# Nanobody mutations against a Catellatospora XRE family regulator

A lone tyrosine sits on a helix amid the many arginines of this site. The target is an XRE family transcriptional regulator from Catellatospora, possibly a single domain of it, and the binder is a 121-residue nanobody. All structures and outcomes here come from prediction, and none has been checked by experiment.

Target sequence: MPSRQMPHFAERYNRLVEAIRPGGVRQTDELVARAVEVSAQYIGMLRTGKRANPSHGLLRRIAAHFGVDVAYFLDPARAAAIDGELELLGALRDARVRRVAYRLTGLSPASLDLAAEVVERLRALEGLYDDQ

Starting nanobody: QVQLVESGGGLVQAGGSLRLSCAASGRTFSIDSMGWFRQAPGKEREFVAVVFWSDGFTDYAHSVKGRFTISRDNAKNTVYLQMNSLKPEDTAVYYCAVDLDDEYSPKDFYWGQGTQVTVSS

Structure prediction before any mutation:
């Protein structure tokens, strides 16, 4: 009998790859495989969902490589909380987004509330809706 | 918690064959996969081959595909590496590794001490 199920591993792994770049470099299958000591082909199979049952040891090594808690893979509530943070990190790869974020530091709470309202209006005008 | 005992290394002429063995023993444990890595002098340790315990799926480094065959004996918790058509560039210390299916394991991998394989030209 299989001893574990990881029905969402590929989805969660791909979110990490998109959002976090240890060492500042693109996380190719070969780079990750070398860091976590498995074959690049196996990482590719896990990434695409062709295999879905990584060992707990492998999960821990992957989590350590990306600097996240292994609970990201094991606990649905924990994963949901972390996914929001990963989406933000991915967005911050755009230098224009980072520049705006930097310019918001030091503003008063009232000014930050106003800036948020302006951003929401811009998003609505562009048809960008989210469920936050 | 688990101990790995490797055997079968040695000196062989190019074109020859060797068969490596690695037995896992210890207290109650469940194997996810076992495999082989190798490290030549001055190079990083590299993946060679793996076999998964649940379904027997195997995978190989491109450099050894078609020449090396990994197999297992579930009853003995043992993995084998049949190495044919050996080349001088296969010279390395070969390490057995096991990945356990145990969320409370104190280690990510368990490694053998390594066995030297030397292929003379």
């Amino acid at each position: 009998m299989p001893s574990r199920q990881m029905p969402h591993f590929a989805e969660r792994y791909n979110r990490l790859v998109e959002a976090i770049r240890p060492g500042g470099v693109r996380q190719t299958d070969e780079l990750v495989a070398r860091a976590v000591e498995v074959s690049a082909q196996y990482i590719g199979m896990l990434r695409t969902g062709k295999r879905a049952n990584p060992s707990h040891g492998l999960l821990r090594r992957i989590a350590a490589h990306f600097g996240v808690d292994v609970a990201y893979f094991l606990d649905p509530a924990r994963a949901a909380a972390i996914d929001g943070e990963l989406e933000l990190l991915g967005a911050l790869r755009d230098a224009r987004v980072r520049r705006v974020a930097y310019r918001l530091t030091g503003l008063s709470p009232a000014s930050l509330d106003l800036a948020a309202e302006v951003v929401e209006r811009l998003r609505a005008l562009e048809g960008l809706y989210d469920d936050q | 918690q688990v101990q790995l005992v490797e055997s079968g290394g040695g000196l062989v002429q190019a074109g020859g064959s060797l068969r490596l063995s690695c037995a896992a023993s210890g207290r109650t444990f469940s194997i996810d996969s076992m495999g082989w890595f190798r490290q030549a002098p001055g190079k990083e340790r590299e993946f060679v081959a793996v076999v998964f315990w649940s379904d027997g799926f195997t995978d190989y480094a491109h450099s050894v595909k078609g020449r090396f065959t990994i197999s297992r004996d579930n009853a003995k918790n043992t993995v084998y590496l049949q190495m044919n058509s050996l080349k001088p560039e296969d010279t390395a210390v070969y390490y057995c590794a096991v990945d356990l299916d145990d969320e409370y394991s104190p280690k990510d991998f368990y490694w053998g001490q390594g066995t030297q394989v030397t292929v003379s030209s």

Numbering is sequential along each chain and follows no antibody scheme. All mutations are in the binder, and each candidate is built on the best design so far and compared with it.

## Asp102Thr

Asp102Thr is disfavored by the calculation. This CDR3 aspartate has no stable contact with the target, yet with threonine the complex cannot be placed reliably. The contacts do not explain the loss.

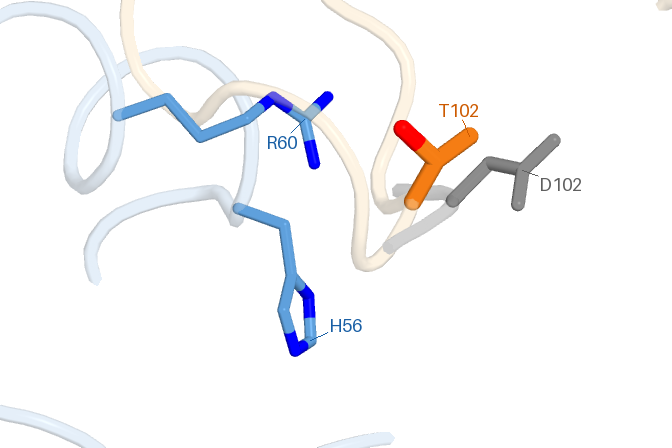
Asp102Thr, overlaid on the earlier pose near target His56 and Arg60, with the old side chain gray, the new one orange and target residues blue. Throughout, dashed lines are the polar contacts of just the one model drawn; a bond that most other predictions lack is treated as absent in the text.

## Leu100Ala

Leu100Ala scores below the starting design. The CDR3 leucine only grazes target Ser55 and Gly57, but alanine leaves the binding mode uncertain. The larger side chain may help support the loop.

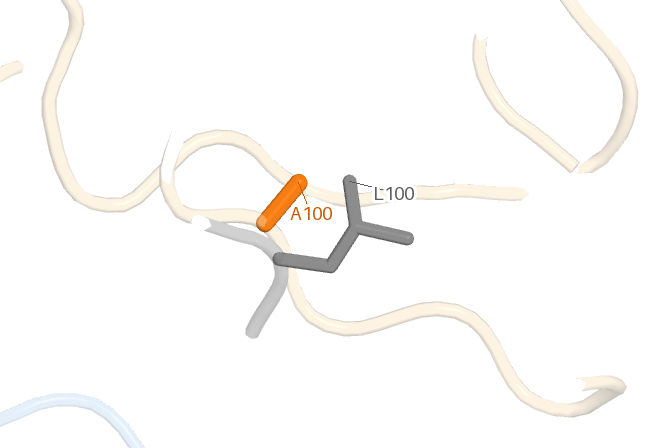
Leu100Ala, with no target residue near enough to show.

## Asp99Tyr and Phe109Tyr

Asp99Tyr with Phe109Tyr brings a predicted loss. In CDR3, Asp99 hydrogen-bonds to target Ser55 and forms a salt bridge with target Arg61, against which the binder's Phe109 also rests. The double mutant has no dependable pose, and neither tyrosine can be singled out.

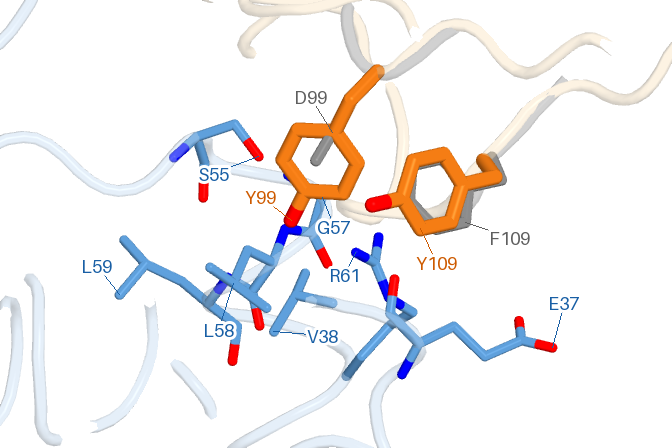
Asp99Tyr and Phe109Tyr, overlaid on the earlier pose near target Glu37, Ser55 and Arg61.

## Glu103Asp and Phe109Lys

With Glu103Asp and Phe109Lys, the modelled interface deteriorates. The original CDR3 residues lie against target His56 and Arg61, respectively. Shortening the acid while swapping the ring for a positive charge leaves no trustworthy pose, and either mutation could be responsible.

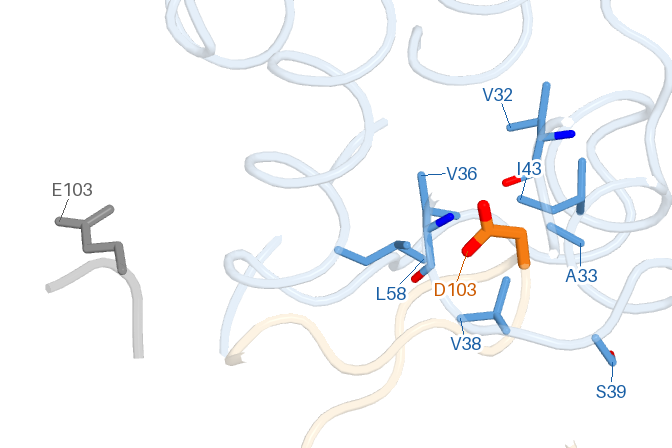
Glu103Asp, overlaid on the earlier pose, with target residues including Val36, Val38 and Ser39.

## Asp101Thr

Asp101Thr is inferior by the score. The CDR3 aspartate forms a salt bridge with target Arg4, which neutral threonine cannot reproduce. That may be why the prediction no longer settles on a pose.

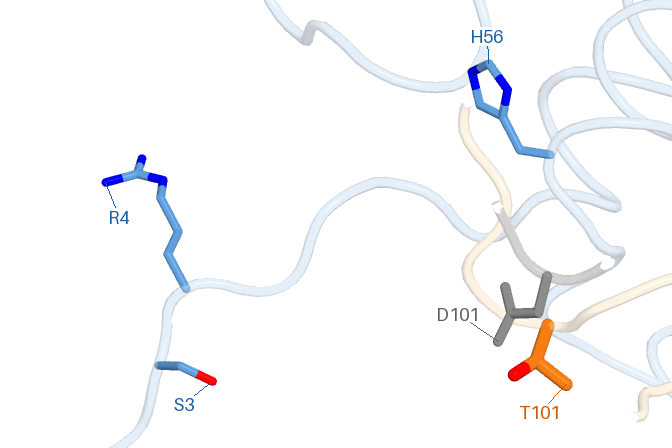
Asp101Thr beside target Ser3, Arg4 and His56.

## Asp102Leu

Asp102Leu also scores below the starting design, with its placement unresolved. Both a polar and a hydrophobic substitute lose ground, so the aspartate may contribute through loop shape or overall charge despite lacking a steady partner.

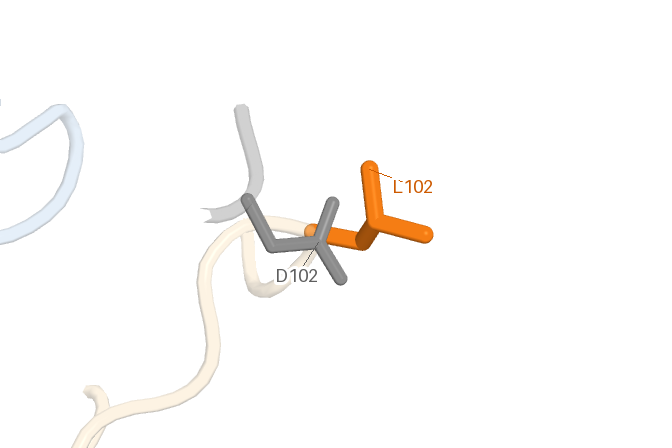
Asp102Leu, with no target residue within drawing distance.

## Asp99Gln

The calculation disfavors Asp99Gln. Glutamine can hydrogen-bond, but it is longer than aspartate and has no charge to pair with target Arg61. No reliable pose emerges, which suggests that the short acid suits this spot. The starting design remains the best so far.

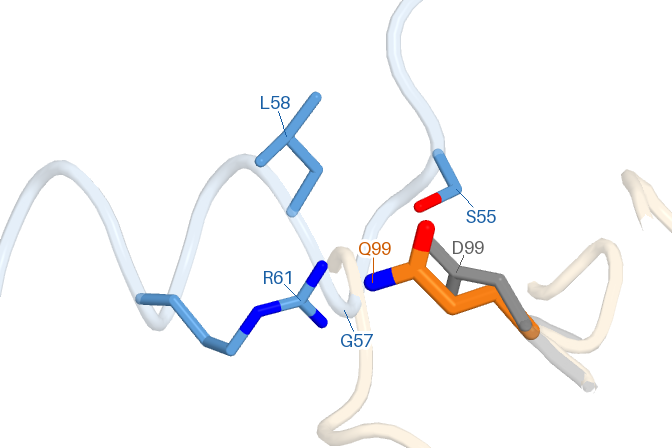
Asp99Gln, overlaid on the earlier pose near target Ser55, Gly57 and Arg61.

## Phe52Asn and Phe109Arg

Phe52Asn with Phe109Arg yields a predicted gain. In CDR2, Phe52 packs against target Tyr42, whereas asparagine only brushes target Arg51 and Asn53. In CDR3, Arg109 replaces ring packing on target Arg61 with a hydrogen bond to the backbone of target Glu37, though its charge lies close to that of Arg61. The binder's Asp99 also loses its hydrogen bond to target Ser55.

The new backbone bond plausibly outweighs these costs, but the two mutations are not separated here. Both carry forward.

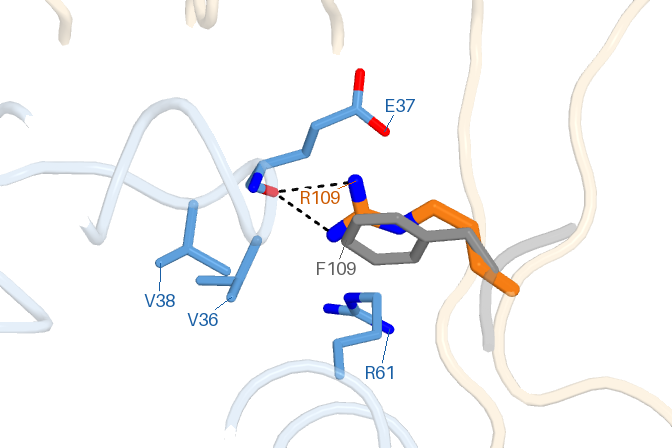
Phe109Arg beside target Val36, Glu37, Val38 and Arg61.

## Asn52Tyr

Asn52Tyr scores far above the best design so far. Tyrosine trades the glancing contacts of asparagine for renewed packing on target Tyr42. A broad ring probably covers this aromatic neighbor better than a small amide can, although tyrosine is not compared directly with the original phenylalanine. Tyr52 is kept alongside Arg109.

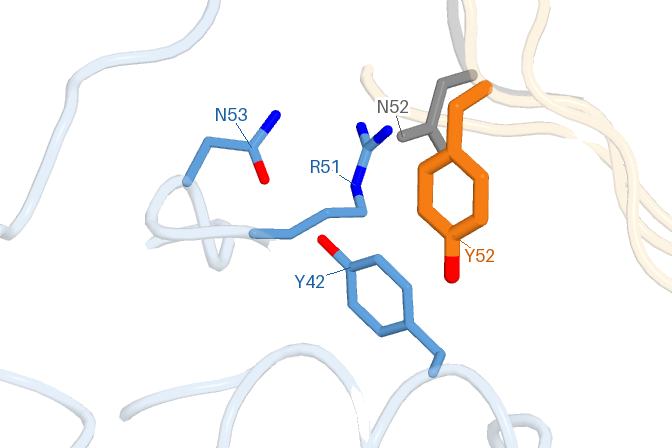
Asn52Tyr beside target Tyr42, Arg51 and Asn53.

## Asp55Asn

Asp55Asn causes a large predicted loss. The CDR2 aspartate forms a salt bridge with target Arg51, and with asparagine the pose becomes uncertain. Because the two side chains are nearly the same shape, the missing charge is the likely cause.

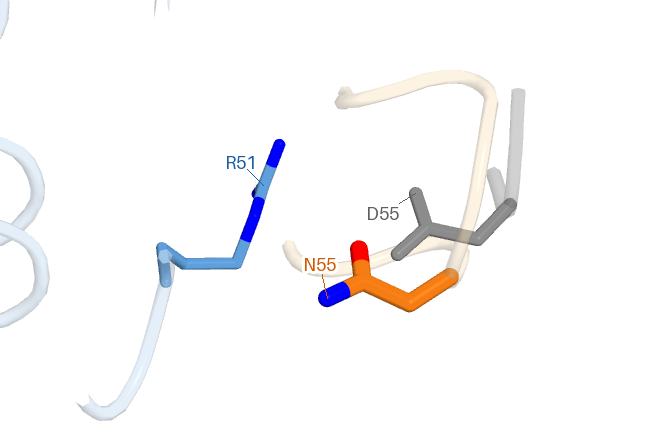
Asp55Asn beside target Arg51.

## Phe57Trp

The modelled interface improves with Phe57Trp. This CDR2 phenylalanine lies against target Met45 and Arg51. Tryptophan keeps both contacts and also reaches target Gln41 and Tyr42, so its larger ring system appears to cover more of the helix face. The best design so far now carries Tyr52, Trp57 and Arg109.

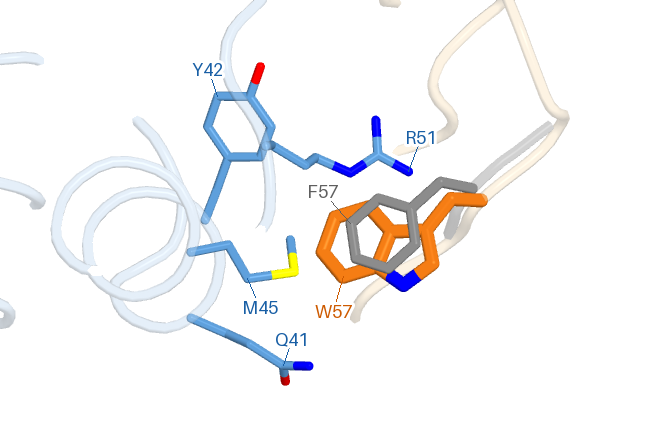
Phe57Trp beside target Gln41, Tyr42, Met45 and Arg51.

## Asp99Ser and Glu103Ala

Together, Asp99Ser and Glu103Ala are inferior by the score. Ser99 gives up the salt bridge to target Arg61 and scarcely reaches it. Ala103 still touches target His56 but lacks the salt bridge to target Arg4 and the backbone hydrogen bond to target Arg60 that Glu103 makes in the best design so far.

The binder's Asp108 moves its salt bridge from Arg60 to Arg61, losing packing and a backbone hydrogen bond, while its Arg109 gains a salt bridge with target Glu37. These new pairings apparently fail to make up for removing two acids.

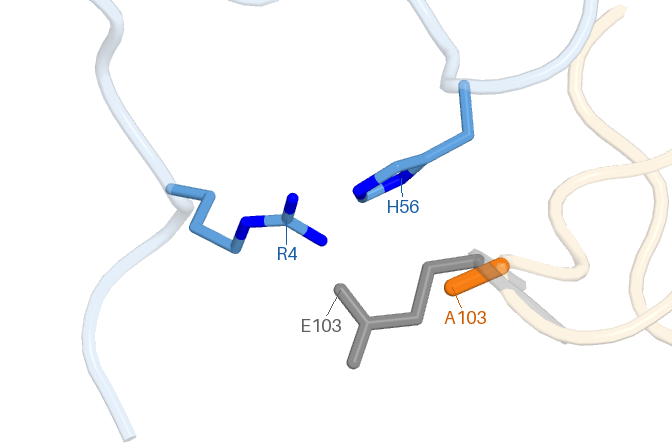
Glu103Ala beside target Arg4 and His56.

## Asp108Tyr and Arg109Phe

Asp108Tyr with Arg109Phe is strongly disfavored by the calculation. In CDR3, Asp108 sits against target Gly57, Arg60 and Arg61, with a salt bridge to Arg60 and a backbone hydrogen bond to Arg61. Tyrosine retains only the packing on Arg60. Phe109 still rests on Arg61 but loses the bond to the backbone of target Glu37. The rings seem poor substitutes for these polar links, though the share of each is unknown.

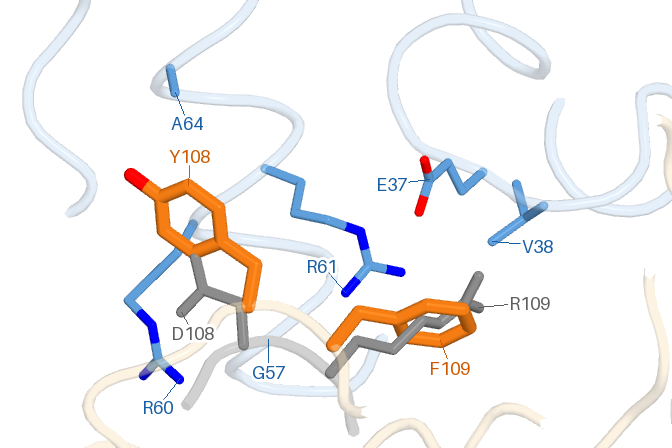
Asp108Tyr and Arg109Phe near target Glu37, Gly57, Arg60 and Arg61.

## Glu103Gln

Glu103Gln leaves the score essentially unchanged. Glutamine stays against target His56 without the salt bridge to target Arg4 or the backbone bond to target Arg60, so those links appear to add little. Glu103 is retained.

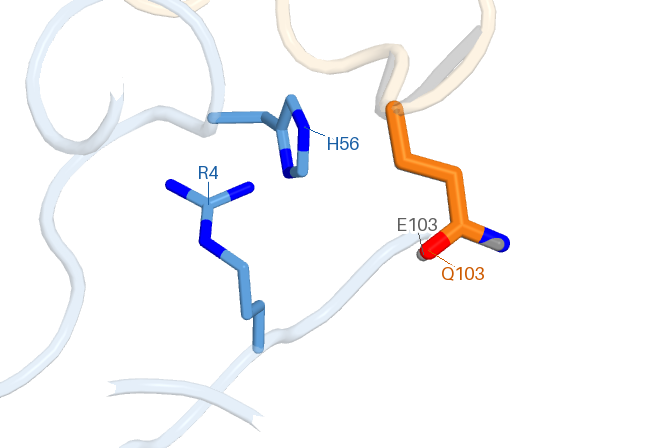
Glu103Gln beside target Arg4 and His56.

## Arg109Asp

With Arg109Asp, the modelled interface deteriorates sharply. The hydrogen bond to the backbone of target Glu37 and the packing on target Arg61 disappear, and the pose shifts. An acid might seem a natural partner for Arg61, but this one ends up near Glu37, which probably repels it.

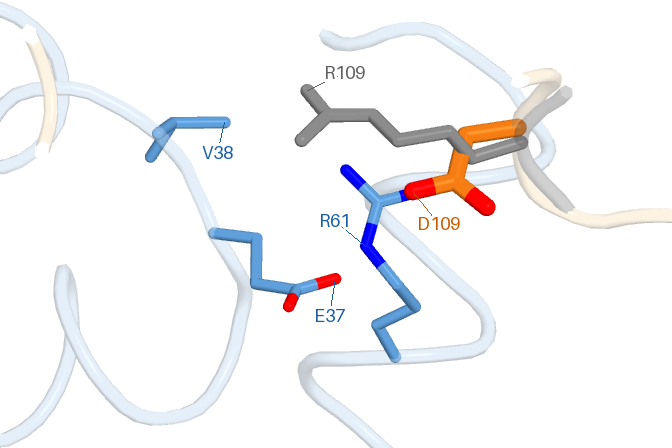
Arg109Asp beside target Glu37, Val38 and Arg61.

## Leu100Pro and Lys107Val

Leu100Pro with Lys107Val scores about level with the best design so far. Proline grazes target Ser55 as leucine does, while valine drops the faint contact of CDR3 Lys107 with target Arg60. The binder's Asp108 loses its packing and backbone bond with target Arg61 at no evident net cost. Unlike alanine earlier, proline is tolerated in this setting, perhaps because it braces the loop. Neither mutation is kept.

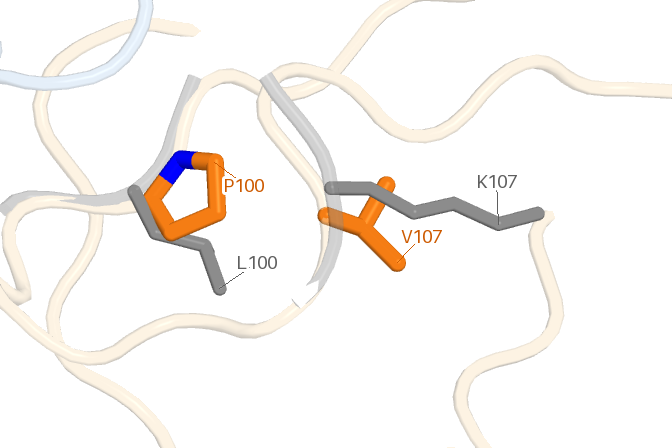
Leu100Pro and Lys107Val, with no target residue near enough to show.

## Asp59Gly

Asp59Gly results in a predicted loss. The CDR2 aspartate hydrogen-bonds to target Ser39 and lies against target Gln41, whereas glycine keeps only a trace of the Gln41 contact. Farther away, the binder's Asp101 gains packing on target Ser55, and its Asp108 exchanges several contacts with target Arg60 and Arg61 for a salt bridge to Arg61. The cost may therefore extend beyond the missing hydrogen bond.

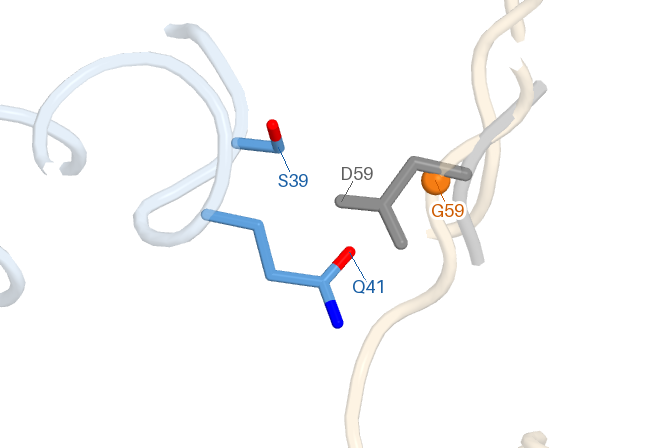
Asp59Gly beside target Ser39 and Gln41.

## Arg109Tyr

Arg109Tyr falls far below the best design so far, and the complex has no convincing pose. Tyrosine's rigid ring presumably cannot reach the backbone of target Glu37 as the long, flexible arginine does.

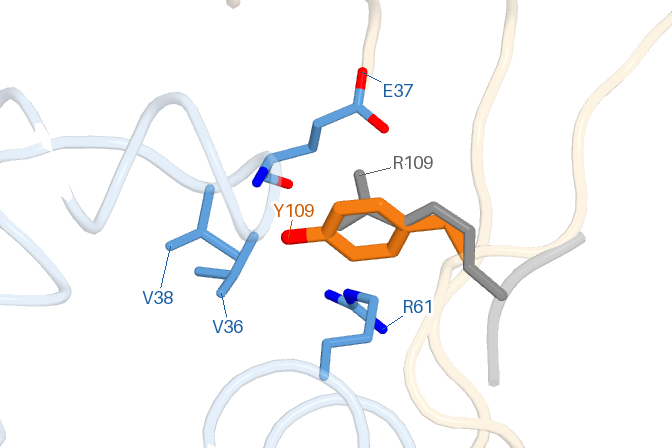
Arg109Tyr, overlaid on the earlier pose near target Val36, Glu37, Val38 and Arg61.

## The final design

The best design overall differs from the start by Phe52Tyr, Phe57Trp and Phe109Arg. It scores far above the starting nanobody, and its interface is predicted with confidence.

Final nanobody: QVQLVESGGGLVQAGGSLRLSCAASGRTFSIDSMGWFRQAPGKEREFVAVVYWSDGWTDYAHSVKGRFTISRDNAKNTVYLQMNSLKPEDTAVYYCAVDLDDEYSPKDRYWGQGTQVTVSS

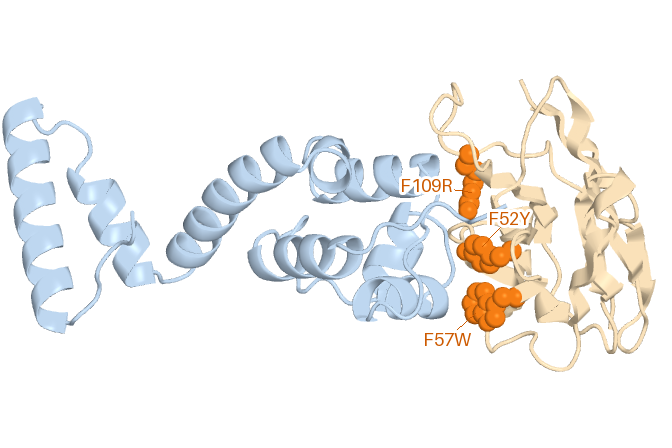
The final complex, with the target pale blue, the binder pale orange and the side chains that differ from the start as orange spheres.

## What this target wants from a binder

The predictions favor large aromatics in CDR2: tyrosine at binder position 52 against target Tyr42, and tryptophan at 57 across target Gln41, Tyr42, Met45 and Arg51. They also favor aspartates at binder positions 55, for target Arg51, and 59, for target Ser39.

In CDR3, they favor aspartate at 99 for target Arg61 and, on evidence from a paired mutation only, at 108 for target Arg60. Binder position 109 does best with arginine reaching the backbone of target Glu37, a residue also contacted by the framework's Phe37, Arg45 and Trp111. Position 103, against target His56, accepts glutamate or glutamine.

The calculations argue against neutralizing the binder's Asp55 or Asp99, removing the side chain at 59, or replacing Arg109 with an acid or an aromatic ring. Sparse contact is no guarantee that a position is free to change: alanine at 100 and substitutes for Asp102 are disfavored in the starting design, as is threonine at 101, where the aspartate initially pairs with target Arg4.